# Supplementary Note: Serial Substitutions in a Minibinder Against a Bacterial DUF4145 Domain-Containing Protein

The target was a DUF4145 domain-containing protein from Bacteria, and the binder was a 68-residue minibinder.

Target sequence: MQHIFFVTNNSTTECFPPERLDFDATDIPKPLVASLTEAITCHSLECYIASALMVRRTLEELCKDRGATGKNLKERLASLGTKVVLPTELLEALDHLRLLGNDAAHIESQEYDKIGKPEVEIAVAFTKEVLKAVYQYSGLLDKLKGLKKTPGP

Starting binder sequence: SSLIDLLEKLLKIYEEKAKEAEKKGDKKRARFYKAMAKILREAIKEMKKNGPSLKALIFVLAFFFGLS

A model of the two together, with the target as the first chain:
Amino acid sequence: MQHIFFVTNNSTTECFPPERLDFDATDIPKPLVASLTEAITCHSLECYIASALMVRRTLEELCKDRGATGKNLKERLASLGTKVVLPTELLEALDHLRLLGNDAAHIESQEYDKIGKPEVEIAVAFTKEVLKAVYQYSGLLDKLKGLKKTPGP
Amino acid sequence: SSLIDLLEKLLKIYEEKAKEAEKKGDKKRARFYKAMAKILREAIKEMKKNGPSLKALIFVLAFFFGLS
Repeated sequence: MQHIFFVTNNSTTECFPPERLDFDATDIPKPLVASLTEAITCHSLECYIASALMVRRTLEELCKDRGATGKNLKERLASLGTKVVLPTELLEALDHLRLLGNDAAHIESQEYDKIGKPEVEIAVAFTKEVLKAVYQYSGLLDKLKGLKKTPGP
Repeated sequence: SSLIDLLEKLLKIYEEKAKEAEKKGDKKRARFYKAMAKILREAIKEMKKNGPSLKALIFVLAFFFGLS
């Protein structure tokens, strides 16, 4: 009747597939890589709430490292996103969110927002791509722009 | 492609949940899942048009963790 022992006791120490090394973490700060790796581990164990918490931690550390400001994670992520020009289509989507946001925010803490496998898959996958864009791609572009004709400070 | 596939899978789930909520007369859940579906459609449109830009990625994450 207890199912815990068959998982934790005998079988395997590998709780995740080896292919979790499926992205190149070069230049990403090690604390971010570690917390995202824990999120992937939790997801593979079907511990979706724990996985989402580790993604949230990863995003909070990202915002701290990049100097994003705001009263909560939502505002800090939005601050990170507004450092570039938003497409008109996304601005329209944000306006629709704002119009519905009071009603949606009112009910999201209920049974409607249970974290499941597909939500965490998206959270992990998008966080990987954000880390790559922030540390690997944007960093290279900033260096190239800084090397070109930008008379220094 | 794989990011868009994930969003499209979730979009179908939220569309189904909106339909179920409407059948039960649960207007608040129906409104919630319809709003979630609309946000996913806009994110999918953006990513198909411009690829997974930093703005689109952050928008989706801010949406999931901010629920705004």

No protein in this note was made or assayed; its structures and binding effects are all computed predictions.

## Design 1: I13L/R31T/Y33E/E46D

The first reference was the starting binder. Its Ile13, in helix 1, packed on target Pro118. Arg31, Tyr33 and Glu46, all in helix 2, had no steady target contact. The four substitutions kept a hydrophobic residue at 13, removed a positive charge at 31, exchanged an aromatic ring for a negative charge at 33, and shortened the acidic side chain at 46.

Computed binding went down sharply, and the starting binder remained the reference. The variant's placement on the target was too uncertain to give reliable new contacts. Three of the four positions had not been touching the target, so the contacts do not explain the size of the drop, and no single substitution can be blamed.

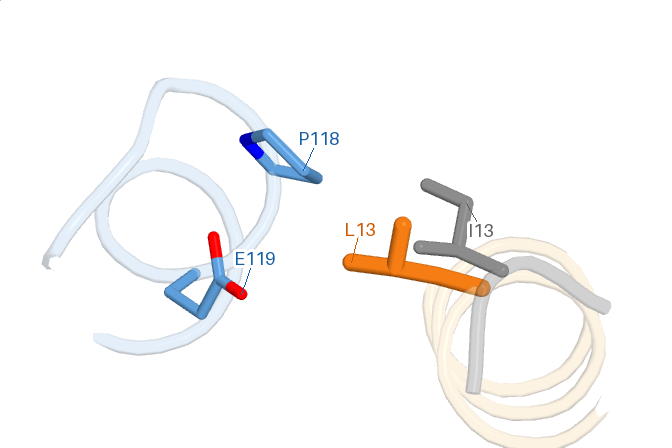
Close-up of I13L near target Pro118 and Glu119, with the variant laid onto the earlier design's pose; the old side chain is gray, the new one orange and the target's residues blue. Dashes in these pictures mark polar contacts in a single prediction; only those that persist from model to model count as bonds in the text.

## Design 2: L7T/I13Y/R29V/Y33V

Leu7, in helix 1 of the starting binder, packed on target Ile122 and Phe126, while Ile13 packed on Pro118. In helix 2, Arg29 lightly touched Ile107, Glu111 and Tyr112, and Tyr33 made no steady contact. The substitutions put a smaller, more polar residue at 7, an aromatic one at 13, and valine at both 29 and 33.

Again computed binding went down by a large margin, so the reference was unchanged. The model gave no trustworthy interface for the variant. Losing leucine's hydrophobic surface beside Ile122 and Phe126 may have contributed, but the four changes cannot be separated.

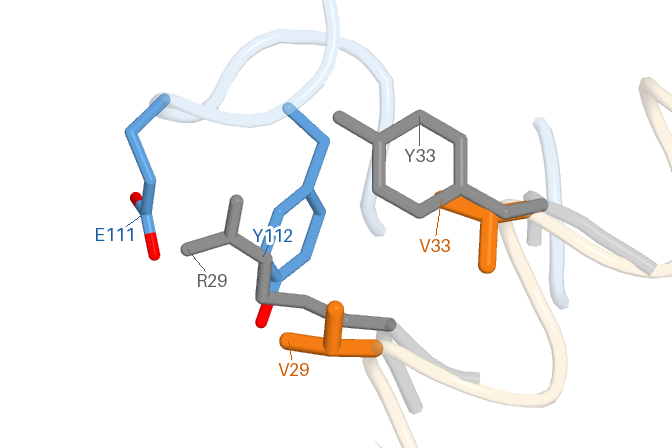
Close-up of R29V and Y33V near target Glu111 and Tyr112, with the variant laid onto the earlier design's pose.

## Design 3: L6Q

This single substitution was in helix 1, where Leu6 of the starting binder packed on target Glu121 and Ile122. Glutamine is similar in length to leucine but ends in a polar amide.

Computed binding went down, and the starting binder stayed in place as the reference. The predicted pose was not secure enough to list contacts for Gln6. A likely reason is that the polar amide was a poorer partner for Ile122 than leucine's hydrocarbon side chain.

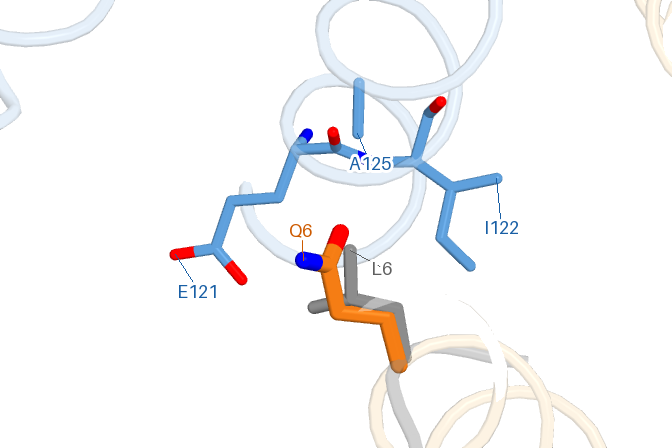
Close-up of L6Q near target Glu121, Ile122 and Ala125.

## Design 4: L10F/E42R/F59R/A62G

Leu10, in helix 1, packed on target Pro118, Glu119 and Ile122. Glu42, in helix 2, lightly touched Glu89. In helix 3, Phe59 packed on Leu90 and Ala62 made slight contact with Lys74 and Leu77. The substitutions introduced an aromatic ring at 10, reversed the charge at 42, replaced a ring with a positive charge at 59, and removed the small methyl side chain at 62.

The result was a steep fall in computed binding, and the reference did not change. No dependable pose emerged. Placing a charged arginine where phenylalanine had met Leu90 was probably unfavorable, though the other three changes may have mattered as much or more.

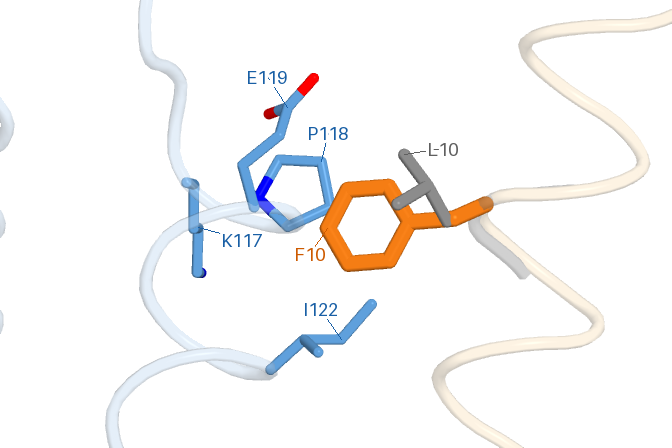
Close-up of L10F near target Lys117, Pro118, Glu119 and Ile122, with the variant laid onto the earlier design's pose.

## Design 5: F64L

Phe64, in helix 3 of the starting binder, packed on target Ile122. Leucine kept the position hydrophobic but replaced the aromatic ring with a smaller, branched side chain.

Computed binding went up, and the F64L design became the new reference. Leu64 kept the contact with Ile122 and also packed on Ala123. Elsewhere, binder Arg29 gained a hydrogen bond to target Gln110. The smaller side chain may have suited this hydrophobic patch better than the ring did.

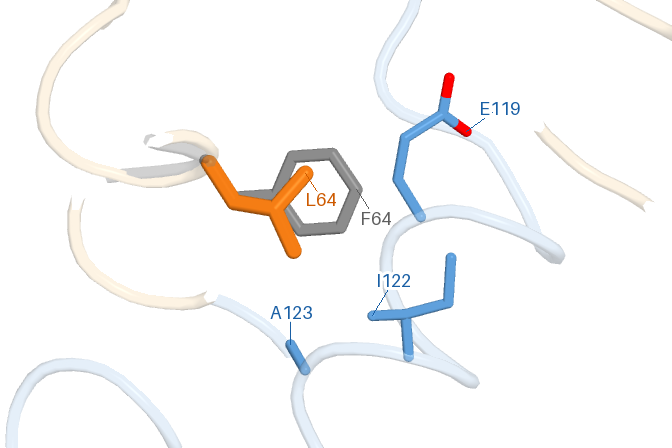
Close-up of F64L near target Glu119, Ile122 and Ala123.

## Design 6: L3I/K28Y/L61M/L64M

In the F64L reference, Leu3 of helix 1 packed on target Ala125, Phe126 and Glu129, and Lys28 of helix 2 lightly touched Ile107. In helix 3, Leu61 packed on Leu59, Ala123, Phe126 and Val130, while Leu64 packed on Ile122 and Ala123. Three substitutions exchanged one hydrophobic residue for another; K28Y replaced a positive charge with an aromatic ring.

Computed binding dropped a long way, leaving the F64L design as the reference. The variant's contacts could not be assigned with confidence. Three well-packed leucines changed at once, so altered side-chain shape may have disturbed the packing, but the responsible position is unknown.

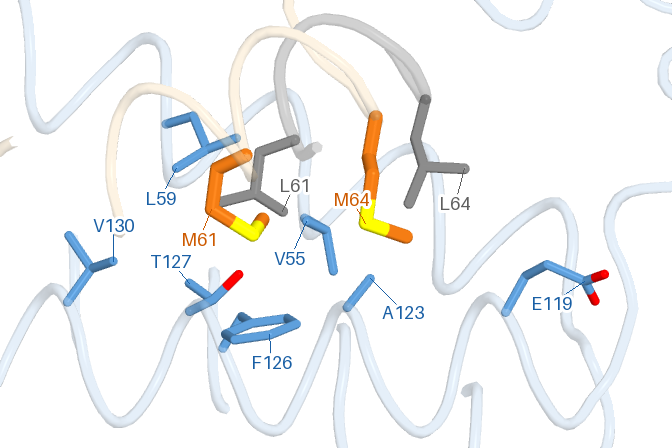
Close-up of L61M and L64M near target Val55, Leu59, Glu119, Ala123, Phe126, Thr127 and Val130.

## Design 7: L57K

Leu57, in helix 3, packed on target Phe126, Glu129 and Val130. Lysine brought a longer side chain with a positive charge. Glu129 was a possible partner for that charge, whereas Phe126 and Val130 offered hydrophobic surface.

Computed binding went down heavily, and the reference held. The model did not settle on a reliable interface. The likely reason is the cost of putting a charge among hydrophobic neighbors, which the nearby glutamate evidently did not offset.

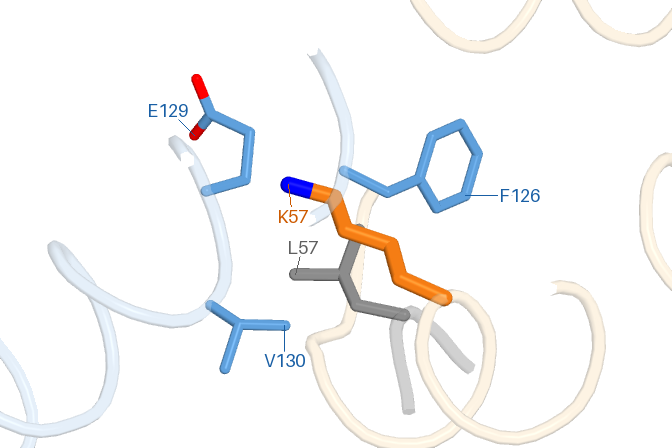
Close-up of L57K near target Phe126, Glu129 and Val130, with the variant laid onto the earlier design's pose.

## Design 8: E46Q

Glu46, in helix 2, packed on target Pro87 and Leu90 and lay close to Glu89, a residue of the same negative charge. Glutamine removed the charge while nearly preserving the side chain's size.

Computed binding was essentially level, so the F64L design was kept. Gln46 still packed on Pro87 but no longer on Leu90. Relief from the like charge may have been balanced by the lost packing.

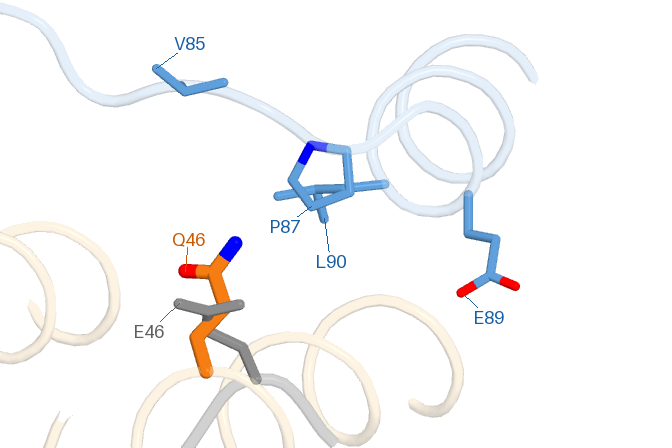
Close-up of E46Q near target Val85, Pro87, Glu89 and Leu90.

## Design 9: G66E

Gly66, near the end of helix 3, has no side chain beyond hydrogen and made only slight contact with target Lys74. Glutamate added both reach and a negative charge in a region containing target Lys74 and Arg98, but also Asp95.

Computed binding went up, and G66E was added to F64L in the new reference. Glu66 packed on Lys74 and Arg98 and formed salt bridges with both, despite lying close to the like-charged Asp95. Some contacts disappeared elsewhere: Arg29's hydrogen bond to Gln110, and Lys55's packing on Val85 and hydrogen bond to that residue's backbone. The two new opposite-charge pairings probably outweighed these losses.

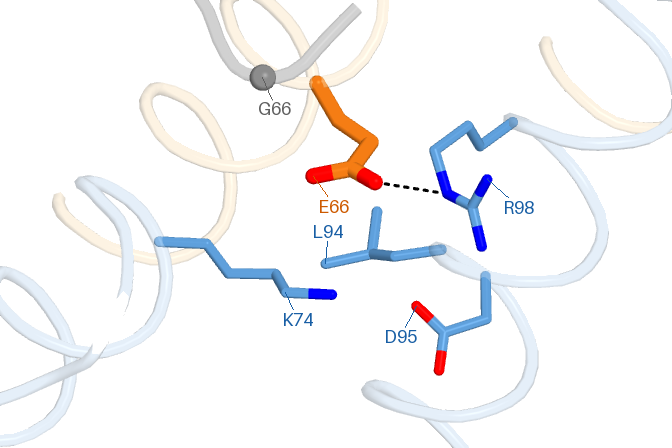
Close-up of G66E near target Lys74, Leu94, Asp95 and Arg98.

## Design 10: R31S

Arg31, in helix 2, only grazed target Leu100 in the F64L/G66E reference. Serine was much smaller and uncharged.

Computed binding held steady, and the reference was retained. Ser31 made the same slight contact with Leu100. The arginine's length and charge apparently contributed little here, consistent with its sparse contacts.

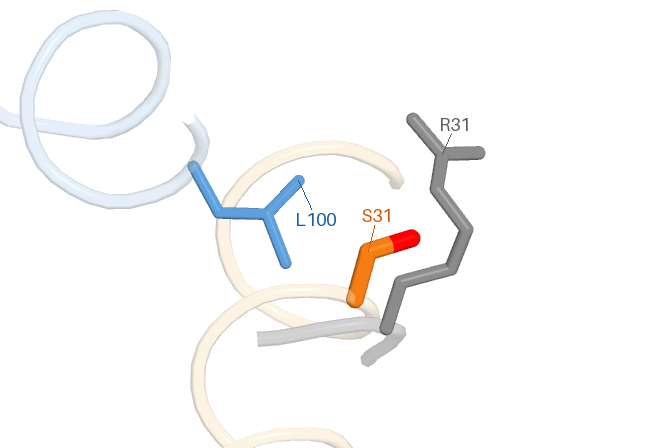
Close-up of R31S near target Leu100.

## Design 11: A21Y/R29A/K45R/F59Y

Ala21, in helix 1, and Lys45, in helix 2, had no steady target contact. Arg29, in helix 2, packed on and hydrogen-bonded to target Tyr112. Phe59, in helix 3, packed on Leu90 and Leu94. The substitutions added an aromatic residue at 21, trimmed a long charged side chain at 29, kept the positive charge at 45, and added a hydroxyl to the ring at 59.

Computed binding went up, and all four substitutions joined F64L and G66E in the reference. Tyr21 lightly touched Ile107, and Ala29 packed on that same residue in place of Tyr112. Arg45 still had no steady contact, while Tyr59 kept both leucine contacts. Binder Lys28 also gained packing on Asp103. Greater hydrophobic contact with Ile107 may have helped, but the gain belongs to the set, not to any one member.

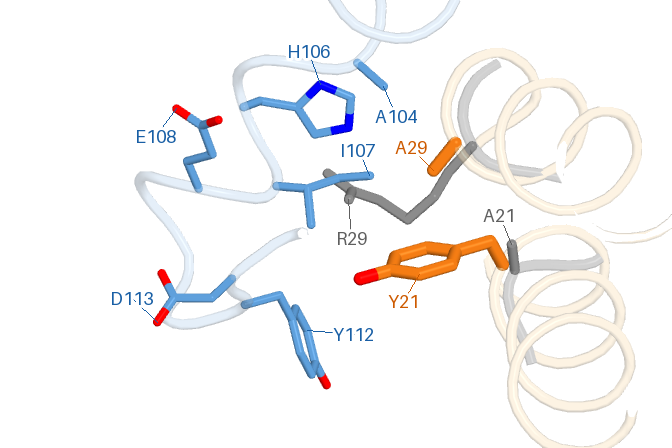
Close-up of R29A and A21Y near target Ala104, His106, Ile107, Glu108, Tyr112 and Asp113.

## Design 12: S2N/I39A/A62I/L67M

Ser2, in the loop before helix 1, had no steady target contact. Ile39, in helix 2, packed on Leu97, as did Leu67 in helix 3. Ala62, also in helix 3, slightly touched Lys74, Leu77 and Leu94. The set shrank the side chain at 39, enlarged it at 62, and made milder changes at 2 and 67.

Computed binding went down, and the reference stood. Ala39 made slight contacts with Leu90, Ala93 and Leu97; Ile62 packed on Lys74 and Leu77; Met67 lost Leu97 and only brushed Lys114; Asn2 remained without steady contact. Ala35, Lys55 and Tyr59 gained packing on Leu97, Val84 and Leu86 respectively, while Phe65 lost Leu73. Weaker packing on Leu97 by residues 39 and 67 may have contributed, but this set cannot apportion the effect.

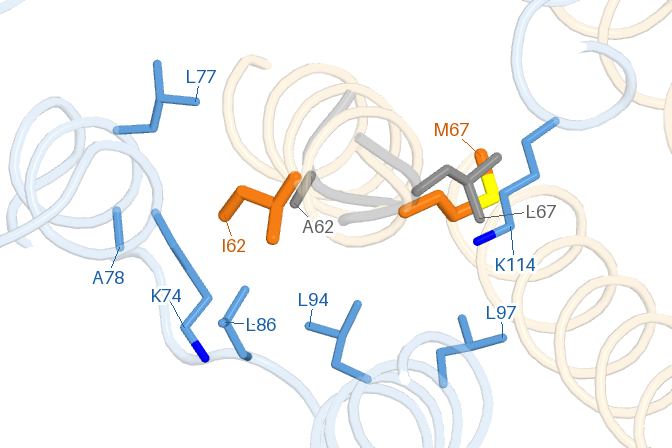
Close-up of A62I and L67M near target Lys74, Leu77, Ala78, Leu86, Leu94, Leu97 and Lys114.

## Design 13: F63M

Phe63, in helix 3, packed on target Leu97. Methionine is also hydrophobic, but flexible and without a ring.

Computed binding went down, and the reference was not replaced. Met63 made only slight contact with Leu97. Lys28 also lost its packing on Asp103, and Glu66 lost its salt bridge with Arg98. Loss of the broad aromatic surface against Leu97 was a plausible cause.

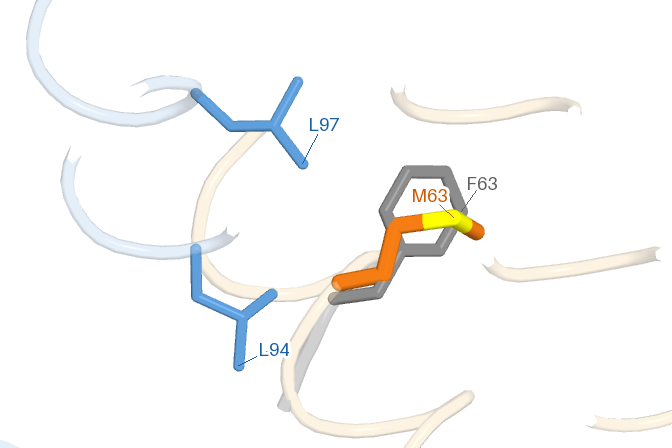
Close-up of F63M near target Leu94 and Leu97.

## Design 14: I39A

This design changed Ile39 alone. In the reference, that helix 2 residue packed on target Leu97; alanine kept just a methyl group.

Computed binding went down, and Ile39 was retained. Ala39 touched Ala93 and Leu97 only lightly. Lys55 gained packing on Leu86, but Phe32 lost Ala104 and Glu66 lost its salt bridge with Lys74. The smaller side chain probably left too little hydrophobic contact at Leu97.

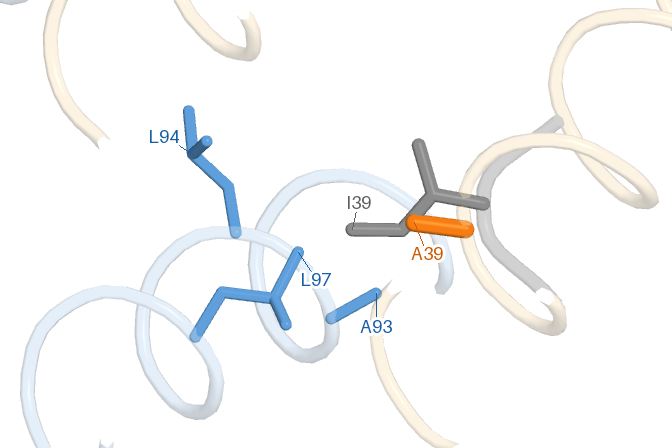
Close-up of I39A near target Ala93, Leu94 and Leu97.

## Design 15: K38N

Lys38, in helix 2, had no steady target contact. Asparagine was shorter and uncharged, though still polar.

Computed binding went down markedly, and the reference persisted. The variant's pose was too uncertain to interpret. With no steady contact to lose, the interface offers no explanation for this result.

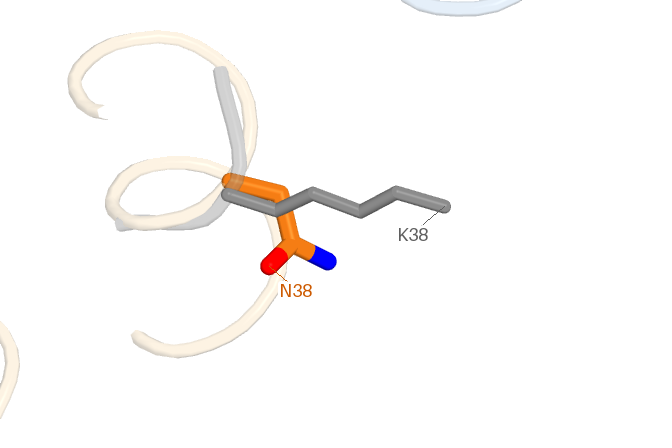
Close-up of K38N, with the variant laid onto the earlier design's pose; no target residue is close enough to be drawn.

## Design 16: A62I

Here Ala62 was changed by itself. In the reference, this helix 3 residue made slight contact with target Lys74, Leu77 and Leu94. Isoleucine offered considerably more hydrophobic surface.

Computed binding went down strongly, and Ala62 was kept. Yet Ile62 packed on Lys74, Leu77 and Ala78, while Ile39, Lys55 and Tyr59 gained packing on Ala93, Val84 and Leu86 respectively. The one listed loss was Glu66's salt bridge with Arg98. Added bulk may have been poorly tolerated, but the contacts alone do not account for so large a drop.

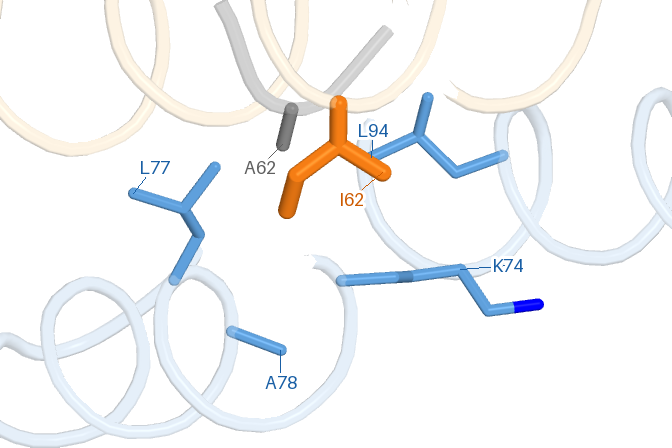
Close-up of A62I near target Lys74, Leu77, Ala78 and Leu94.

## Design 17: F65A

Phe65, in helix 3, packed on six target residues: Ala52, Val55, Arg56, Leu59, Leu73 and Ala123. Alanine removed the entire ring.

Computed binding went down by a wide margin, so the reference kept Phe65. No reliable pose was recovered. The likely reason is simple: alanine was too small to replace the hydrophobic contact the ring had supplied.

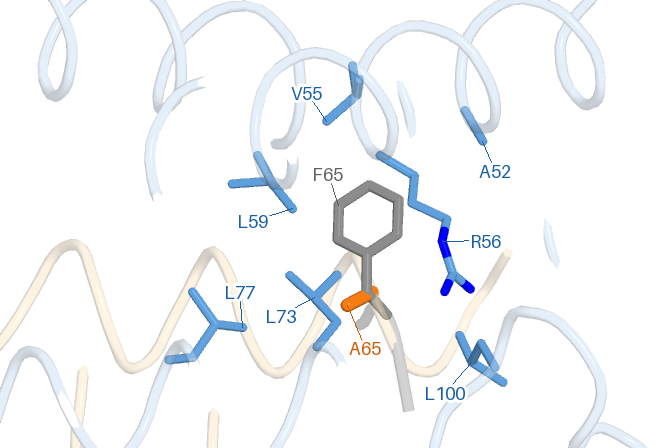
Close-up of F65A near target Ala52, Val55, Arg56, Leu59, Leu73, Leu77 and Leu100.

## Design 18: L10Y

Leu10, in helix 1, packed on target Pro118, Glu119 and Ile122. Tyrosine brought a larger aromatic side chain with a polar hydroxyl.

Computed binding went down greatly, and the reference again stood. Tyr10's contacts could not be assigned reliably. The larger ring may have fitted this patch less well than leucine.

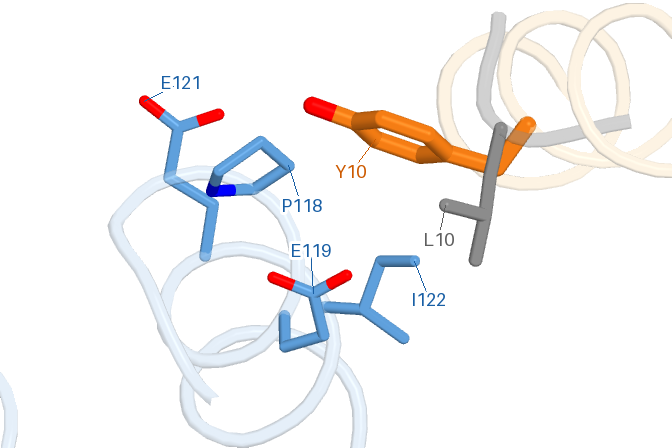
Close-up of L10Y near target Pro118, Glu119, Glu121 and Ile122.

## Final design

The best design overall was the one reached at design 11, carrying A21Y/R29A/K45R/F59Y/F64L/G66E relative to the start. Its computed binding was far above that of the starting binder, and its interface was predicted with confidence.

Final binder sequence: SSLIDLLEKLLKIYEEKAKEYEKKGDKKAARFYKAMAKILREAIREMKKNGPSLKALIYVLAFLFELS

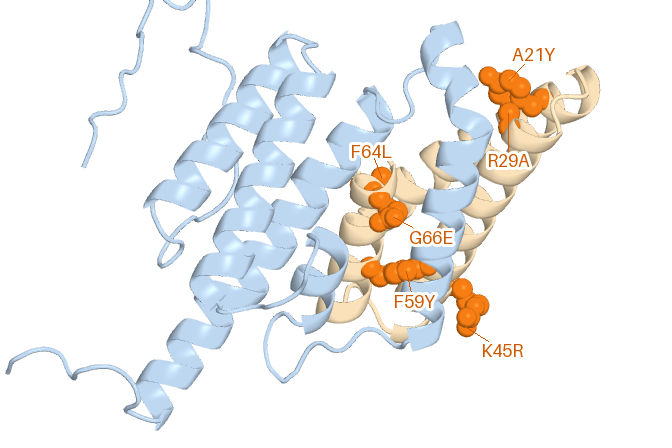
The whole final complex, with the target pale blue, the binder pale orange, and the side chains that differ from the start shown as orange spheres.

## What this target wants from a binder

The predictions favored a largely hydrophobic interface. In helix 1, Leu3, Leu6, Leu7, Leu10 and Ile13 covered a target surface that included Pro118, Ile122, Ala125 and Phe126. The single substitutions support leucine at 6 over glutamine and leucine at 10 over tyrosine. Evidence at 3, 7 and 13 came only from combined changes and is weaker.

In helix 3, the predictions favored leucine at 57, where lysine was costly, and large aromatic residues at 63 and 65. Leucine was better than phenylalanine at 64. Position 62 favored small alanine over isoleucine, even though isoleucine made more contact, so added contact was not a dependable guide. In helix 2, isoleucine at 39 was preferred to alanine for packing on Leu97.

Charge was predicted to help where it met its opposite: Glu66 sat between target Lys74 and Arg98. Tyrosine at 21 and 59 and alanine at 29 belonged to a favorable set, but their separate effects are unknown. Positions 31 and 46 tolerated serine and glutamine, respectively. Lys38 was best left alone, although its contacts do not show why.

Overall, the predictions advise against placing polar or charged groups in the leucine-lined contacts, trimming the large hydrophobic residues at 39 and 65, or adding bulk at 62.